# Reading a nanobody interface, one substitution at a time

The target is a helix-turn-helix transcriptional regulator, shown here as a sequence that may be only one domain of it. Proteins of this family typically use the helix-turn-helix motif to bind DNA.

Target sequence: MKNPIPERLKQARKKAKLSQKSLGESIGMDASSASPRMNQYEKGKHAPDVQTLKLIADELGVPLNYFFCEDESSAELACMIYEMTESERRNLLQH

The binder is a nanobody, a single antibody domain that reaches its target mainly through three loops, CDR1 to CDR3. Residues are numbered sequentially along each chain.

Starting binder sequence: QVQLVQSGGGLVQAGGSLRLSCAASVRTFSNYYMGWYRQAPGKQRELVADIYDPDIIYYADSGKGRFTISRDNAKNTVYLQMNRLKPEDTAVYYCHAQNAYSPKSSAWGQGTQVTVSS

This is the structural model for those sequences.
Amino acid sequence: MKNPIPERLKQARKKAKLSQKSLGESIGMDASSASPRMNQYEKGKHAPDVQTLKLIADELGVPLNYFFCEDESSAELACMIYEMTESERRNLLQH
Amino acid sequence: QVQLVQSGGGLVQAGGSLRLSCAASVRTFSNYYMGWYRQAPGKQRELVADIYDPDIIYYADSGKGRFTISRDNAKNTVYLQMNRLKPEDTAVYYCHAQNAYSPKSSAWGQGTQVTVSS
Repeated sequence: MKNPIPERLKQARKKAKLSQKSLGESIGMDASSASPRMNQYEKGKHAPDVQTLKLIADELGVPLNYFFCEDESSAELACMIYEMTESERRNLLQH
Repeated sequence: QVQLVQSGGGLVQAGGSLRLSCAASVRTFSNYYMGWYRQAPGKQRELVADIYDPDIIYYADSGKGRFTISRDNAKNTVYLQMNRLKPEDTAVYYCHAQNAYSPKSSAWGQGTQVTVSS
């Protein structure tokens, strides 16, 4: 099974138009080391812990579960559901 | 909480060598990036060298070929060997630790002065 976190992170970061440096700084990395350290997450060398993934998710505007979606359609659906109102989600659940 | 205690540094003639040491108070030292930064008067702090494991080592251009970073995980210690020192290497050198999995867990050492006379 492929680890989806590296690719989902890269995809969401690029969509948000954030550099690895800017994203790394937002989660506590120093400006001069943020880019290469964030790149280690995108290369799969380190998996961020859940608290760190939540911080990243908030910065990128994606739900936490997005990082665990193994295929593109599931990732897209996770983002769509995240953007729904509670009423919209409840409407889906009744079908 | 990570606490860092630096040692080494001092005054040295151009062309000389110094070794900086930094001991960390942490149970999972191997999970931390360990780095050396420096700040000269009137300049921003800059990364000098960074190490996680033997496959992840970085050197800034300013010290490449002259500086060697290493770590001893049994002693929770990181070292910076500085050779062929130049007056422009004069700065306060800071040790930095950051957890690779949880970057909010980080700390800076107290700093040590390195002065290279011409």

The site combines helix residues of the target (Ile27, Pro36, Arg37, Gln40, Tyr41, Thr52, Leu55) with loop residues (Gly28 to Asp30, Ser32, Ser33, and Lys45 to Asp49). It offers positive charge at Arg37 and Lys45, a ring at His46, and nonpolar patches around Ile27, Met29 and Leu55. In the starting model, the binder's Tyr33 and Tyr52 lay against His46, its Asp50 formed a salt bridge with Arg37, and its CDR3 ran along Tyr41, Asp49 and Thr52.

Structures and binding changes alike were computed, not measured. Each variant was compared with the parent, meaning the best design so far.

## Y52F

The predicted change in binding for Y52F was a decrease, so the parent stayed as it was. Position 52 is in CDR2. Tyr52 rested on the target's His46, and Phe52 did the same without the hydroxyl. Nearby, the binder's Asp53 lost its salt bridge with Lys45. Because the substituted residue kept its own contact, the contacts do not clearly explain the drop.

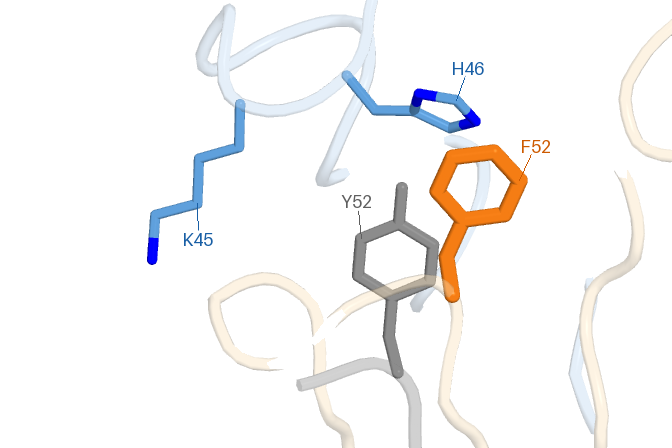
Close-up of Y52F, with the old side chain gray, the new one orange, and target residues Lys45 and His46 blue. Dashes in these pictures mark polar contacts in a single prediction; the discussion ignores those that don't recur across predictions.

## Y33E and A100K

For Y33E with A100K, the predicted direction of binding to the target was steeply downward, and the parent was kept. Tyr33, in CDR1, had packed against Arg37 and His46 and hydrogen-bonded to His46. Ala100, in CDR3, had touched His46 and made a backbone hydrogen bond to Tyr41. The model found no dependable pose for the variant, so neither new contact can be described, and the pair does not show which substitution mattered more.

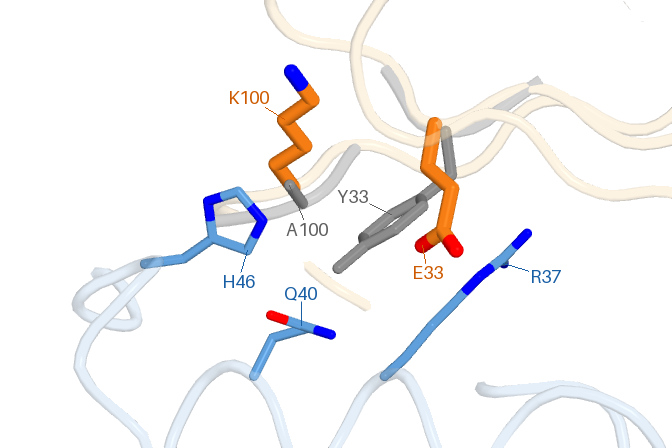
Close-up of Y33E and A100K, laid onto the parent's pose, with target residues Arg37, Gln40 and His46.

## Y33E

Binding of the target by this binder after Y33E alone was predicted to deteriorate greatly. The parent was unchanged. Again no reliable pose emerged, so this single substitution was enough to undo the modelled complex. A likely reason is that glutamate has no aromatic ring to replace the one Tyr33 had laid against Arg37 and His46.

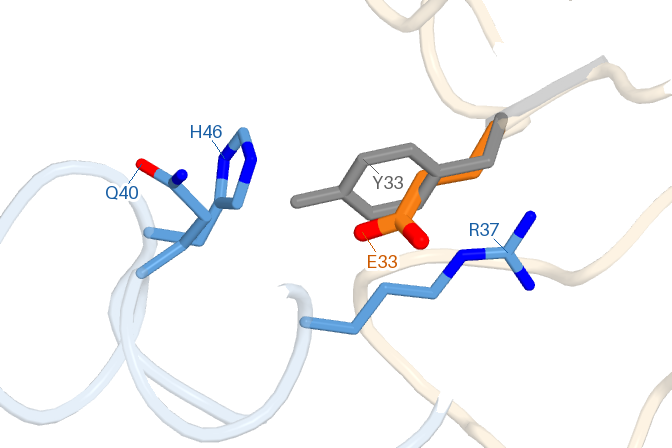
Close-up of Y33E, laid onto the parent's pose, with target residues Arg37, Gln40 and His46.

## I56L and Y101W

The predicted binding change for I56L with Y101W was a large decrease, and the parent stood. Ile56, in CDR2, had packed on Lys45. Tyr101, in CDR3, had covered His46 while its backbone hydrogen-bonded to Asp49 and Thr52. No trustworthy pose was obtained. Tryptophan's extra bulk may have been hard to fit at 101, but the two substitutions were not separated.

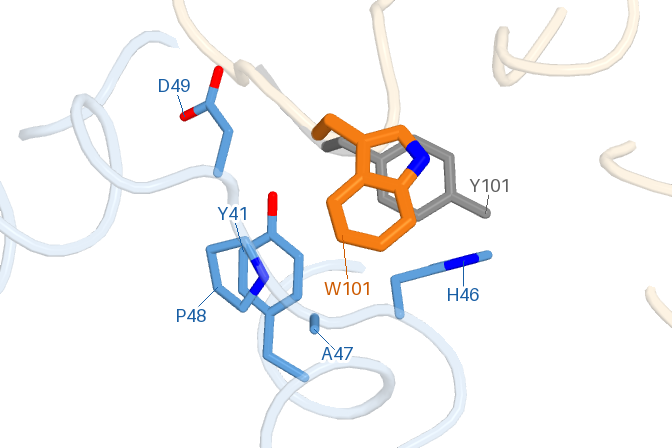
Close-up of Y101W, laid onto the parent's pose, with target residues Tyr41, His46, Ala47, Pro48 and Asp49.

## D50M

For D50M, the predicted direction of binding was steeply downward, and the parent was retained. Asp50, in CDR2, had formed a salt bridge with the target's Arg37. Methionine is uncharged and cannot form one, which probably explains the loss. The model no longer gave a dependable pose.

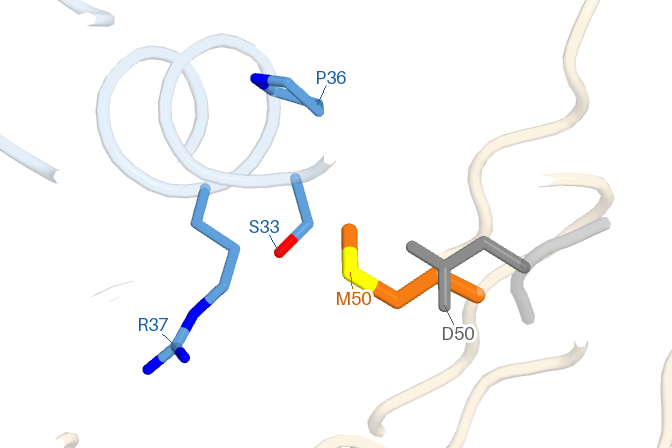
Close-up of D50M with target residues Ser33, Pro36 and Arg37.

## Y33R and Y101R

Binding of the target after Y33R with Y101R was predicted to become much worse, leaving the parent in place. Both tyrosines had packed on His46, and Tyr33 had also packed on Arg37. Two arginines removed both rings and added positive charge beside a site that already holds Arg37 and Lys45, a plausible source of repulsion. No clear pose resulted, and the shares of the two substitutions are unknown.

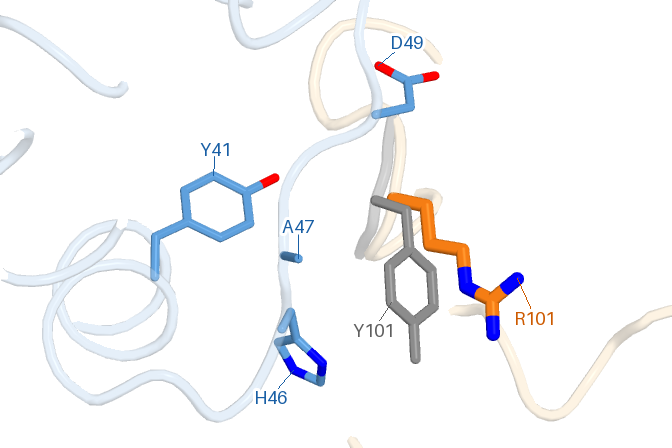
Close-up of Y101R, laid onto the parent's pose, with target residues Tyr41, His46, Ala47 and Asp49.

## Y33A

The predicted binding change for Y33A was a large decrease, and the parent did not change. Alanine is small and uncharged, so charge cannot be blamed here. The likelier cause is the loss of the ring that had covered Arg37 and His46. As with Y33E, the modelled complex had no settled pose.

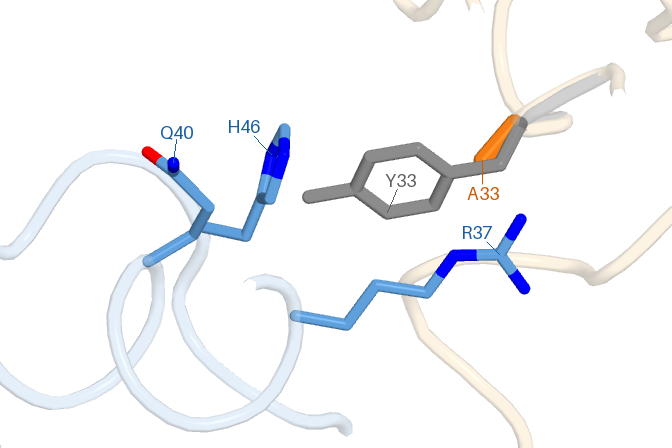
Close-up of Y33A, laid onto the parent's pose, with target residues Arg37, Gln40 and His46.

## A100I and P103L

For A100I with P103L, the predicted direction of binding was steeply downward, and the parent remained. Ala100 had sat against His46, with its backbone bonded to Tyr41, while Pro103, also in CDR3, had packed on Met29 and Thr52. Both replacements are nonpolar but larger, so crowding is possible. Without a dependable pose, and with two substitutions together, that remains a guess.

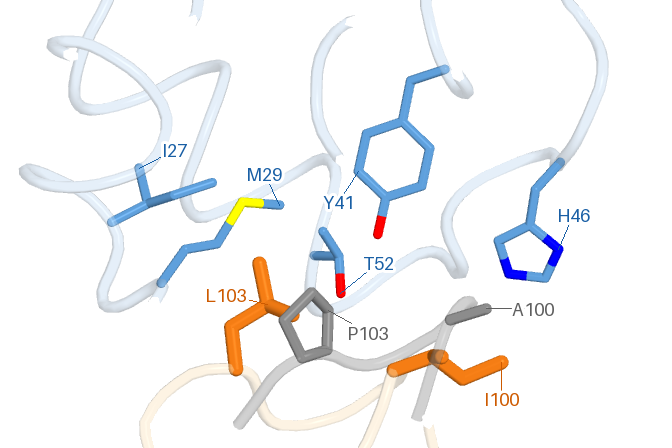
Close-up of A100I and P103L with target residues Ile27, Met29, Tyr41, His46 and Thr52.

## Y33W and K104L

Binding of the target by this binder after Y33W with K104L was predicted to improve, and the variant became the new parent. Trp33 kept contact with Arg37 and His46, reached Met29, Gln40 and Tyr41 as well, and exchanged the hydrogen bond to His46 for one to Gln40. Leu104, in CDR3, stayed on Leu55 as Lys104 had. The larger aromatic surface of tryptophan probably helped, though K104L came with it and may have contributed.

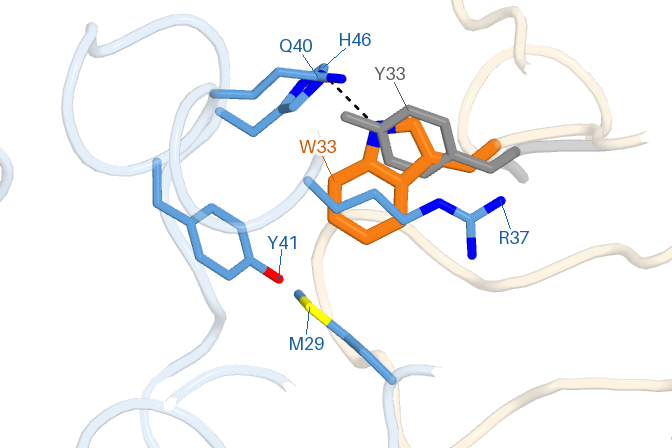
Close-up of Y33W with target residues Met29, Arg37, Gln40, Tyr41 and His46.

## Y52S, Q98H and Y101H

The predicted binding change for Y52S, Q98H and Y101H together was a decrease, so the parent with Trp33 and Leu104 was kept. Ser52 gave up the packing on His46 for a hydrogen bond to Arg37. Gln98, in CDR3, had hydrogen-bonded to Arg37 and the backbone of Gly28 and packed on Met29; His98 only grazed Arg37. His101 packed on His46 and Ala47. The losses at 98 may have outweighed these gains, but the three substitutions cannot be separated.

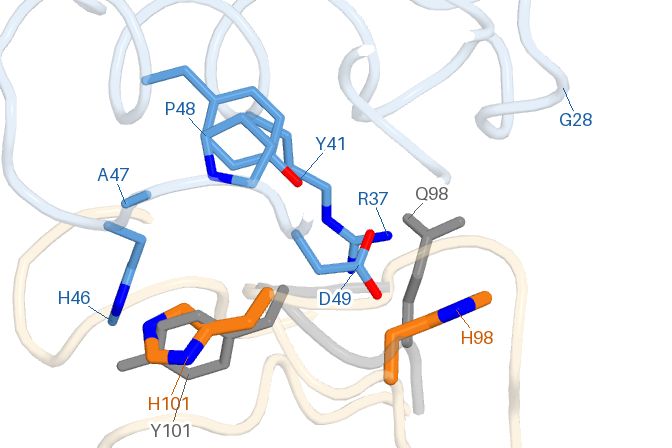
Close-up of Q98H and Y101H with target residues Gly28, Arg37, Tyr41, His46, Ala47, Pro48 and Asp49.

## P103V

For P103V, the predicted direction of binding was upward, and the variant was carried forward as the parent. Pro103 had packed on Met29 and Thr52. Val103 kept Thr52, left Met29, and packed on Ile27 and Tyr41, while its backbone gained a hydrogen bond to Thr52. A compact nonpolar side chain beside Ile27, together with that new bond, is a reasonable explanation. Here the substitution was made alone, so the predicted gain belongs to it.

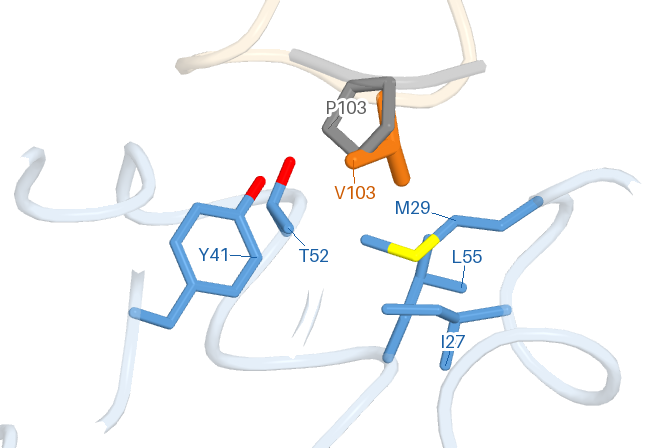
Close-up of P103V with target residues Ile27, Met29, Tyr41, Thr52 and Leu55.

## Y52F, Y101H and S102T

Binding of the target after Y52F, Y101H and S102T was predicted to remain comparable, and the parent was not replaced. Phe52 stayed on His46, and Thr102, in CDR3, kept the hydrogen bond that Ser102 had made to Asp49. His101 lost the packing on His46 but gained a side-chain hydrogen bond to the backbone of Ala47. That exchange may have been roughly even, although effects of the three substitutions could also have cancelled.

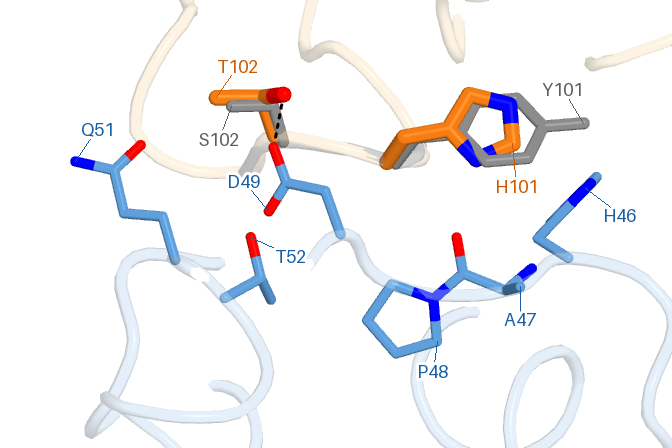
Close-up of Y101H and S102T with target residues His46, Ala47, Pro48, Asp49, Gln51 and Thr52.

## Y52F, Y58L and L104S

The predicted binding change for Y52F, Y58L and L104S was an increase, and this variant became the parent. Phe52 again packed on His46. Tyr58, in CDR2, had made no steady contact, whereas Leu58 packed on the target's Pro36, a nonpolar pairing that may have helped. Ser104 almost let go of Leu55, which Leu104 had covered. The gain belongs to the set, since no single substitution was isolated.

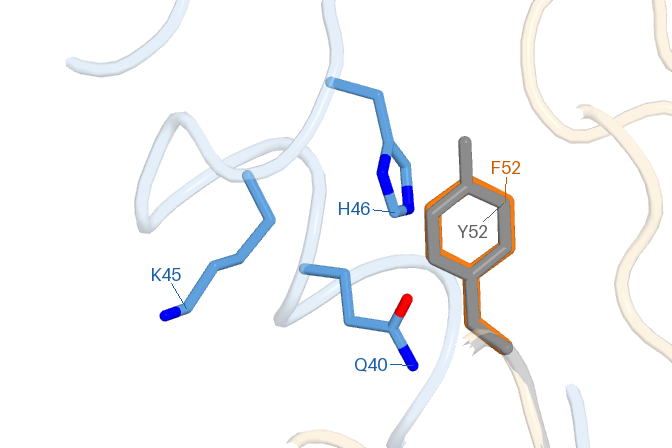
Close-up of Y52F with target residues Gln40, Lys45 and His46.

## D50E, Y101R and S102K

For D50E, Y101R and S102K, the predicted direction of binding was steeply downward, and the parent was kept. Glu50 held the salt bridge with Arg37 and added a hydrogen bond to Ser33. Arg101 lost the packing on His46, and Lys102 packed on Asp49 in place of Ser102's hydrogen bond. The missing ring at 101 may be part of the cause, but the combination hides each share.

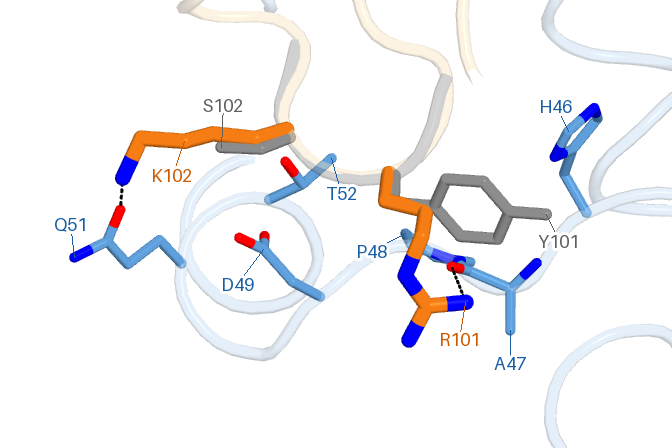
Close-up of Y101R and S102K with target residues His46, Ala47, Pro48, Asp49, Gln51 and Thr52.

## W33I

Binding of the target by this binder after W33I was predicted to deteriorate greatly, and the parent stayed. Trp33 had spanned Met29, Arg37, Gln40, Tyr41 and His46. Isoleucine is nonpolar too, but smaller and without a ring, which suggests that greasiness alone does not suffice here. No dependable pose was found.

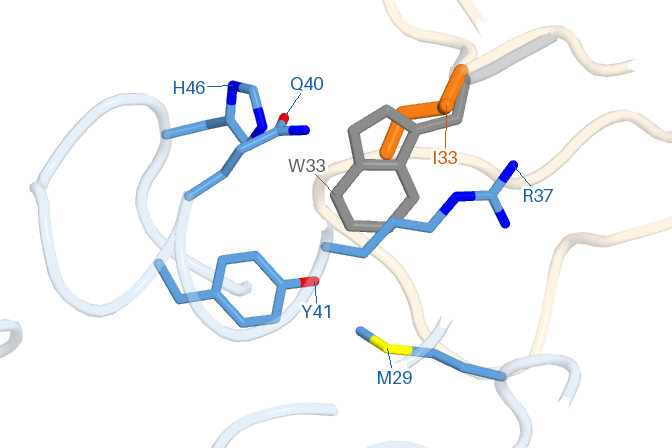
Close-up of W33I, laid onto the parent's pose, with target residues Met29, Arg37, Gln40, Tyr41 and His46.

## G35N and D50F

The predicted binding change for G35N with D50F was a large decrease, so the parent was retained. Phe50 packed on Ser33 but could not replace Asp50's salt bridge with Arg37, the probable main loss. Gly35, in CDR1, had made no steady contact, and Asn35 only brushed Asp30. The whole binder also shifted, and Trp33 lost Met29, Tyr41 and its bond to Gln40.

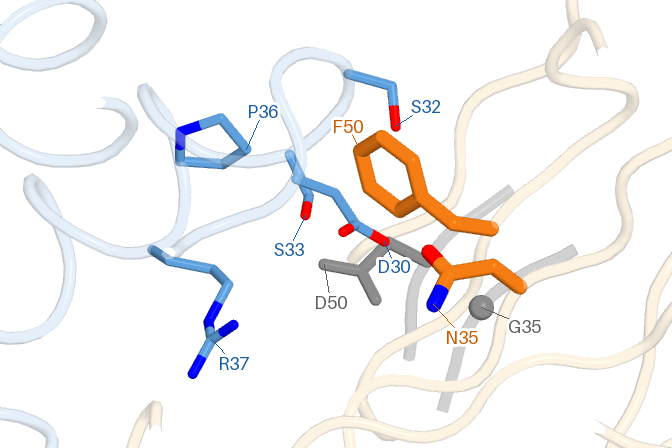
Close-up of G35N and D50F with target residues Asp30, Ser32, Ser33, Pro36 and Arg37.

## G35H and D50T

For G35H with D50T, the predicted direction of binding was steeply downward, and the parent held. His35 packed on Asp30 and hydrogen-bonded to Ser33, and Thr50 hydrogen-bonded to Ser32. These new polar contacts probably did not make up for the lost charge pairing with Arg37. The pose moved again, costing Trp33 its contacts with Met29 and Gln40, and the role of G35H was not isolated.

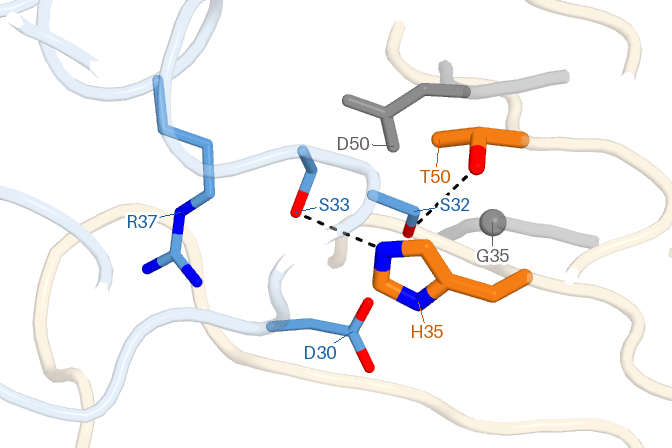
Close-up of G35H and D50T with target residues Asp30, Ser32, Ser33 and Arg37.

## Y101H

Binding of the target after Y101H alone was predicted to deteriorate, though not drastically, and the parent was unchanged. His101 kept the backbone hydrogen bonds to Asp49 and Thr52 and gained a side-chain bond to the backbone of Ala47, but lost the packing on His46. Histidine's smaller ring probably covers less of the surface than tyrosine's.

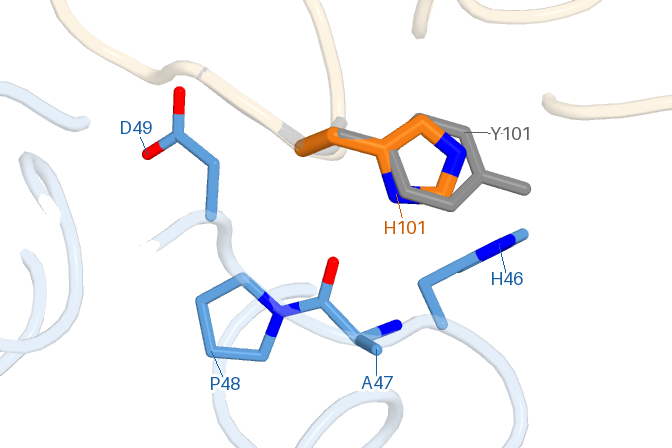
Close-up of Y101H with target residues His46, Ala47, Pro48 and Asp49.

## The best design

The best design overall was the variant that added Y52F, Y58L and L104S to Y33W and P103V. Against the starting binder it carries Y33W, Y52F, Y58L, P103V and K104S, and its binding is predicted to be far better.

Final binder sequence: QVQLVQSGGGLVQAGGSLRLSCAASVRTFSNYWMGWYRQAPGKQRELVADIFDPDIILYADSGKGRFTISRDNAKNTVYLQMNRLKPEDTAVYYCHAQNAYSVSSSAWGQGTQVTVSS

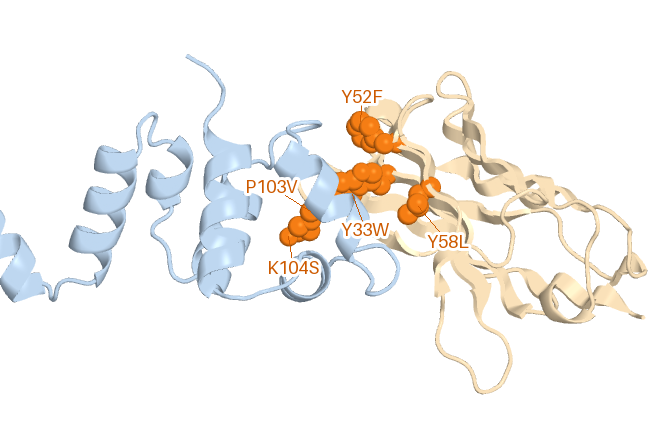
The whole final complex, with the target pale blue, the binder pale orange, and the side chains that differ from the start shown as orange spheres.

## What this target wants from a binder

The predictions favor a large aromatic side chain at binder position 33, lying across Arg37, Gln40 and His46. Tryptophan appeared in the improved design, while glutamate, alanine and isoleucine each failed alone by a wide margin.

They also favor aspartate at 50, paired with Arg37. Methionine alone was far worse, as were phenylalanine and threonine alongside changes at 35. Glutamate kept the salt bridge but was tried only in a poor combination, so it remains unresolved.

At 101, tyrosine against His46 is the safest choice: histidine alone was worse, and arginine and tryptophan appeared only in combinations that fell far. At 103, compact, nonpolar valine is favored over proline; leucine was tested only beside A100I.

Other positions call for more caution. Phe52 was worse alone in the starting binder yet part of a later gain, so its value may depend on its surroundings. Leu58 against Pro36 looks promising but was never isolated, and position 104 tolerated a serine that hardly touched the target. Gln98 and Ser102 supply hydrogen bonds worth preserving, though neither was tested alone.

The main things to avoid are losing the ring at 33 or the negative charge at 50, and trusting a new contact without asking what it replaced.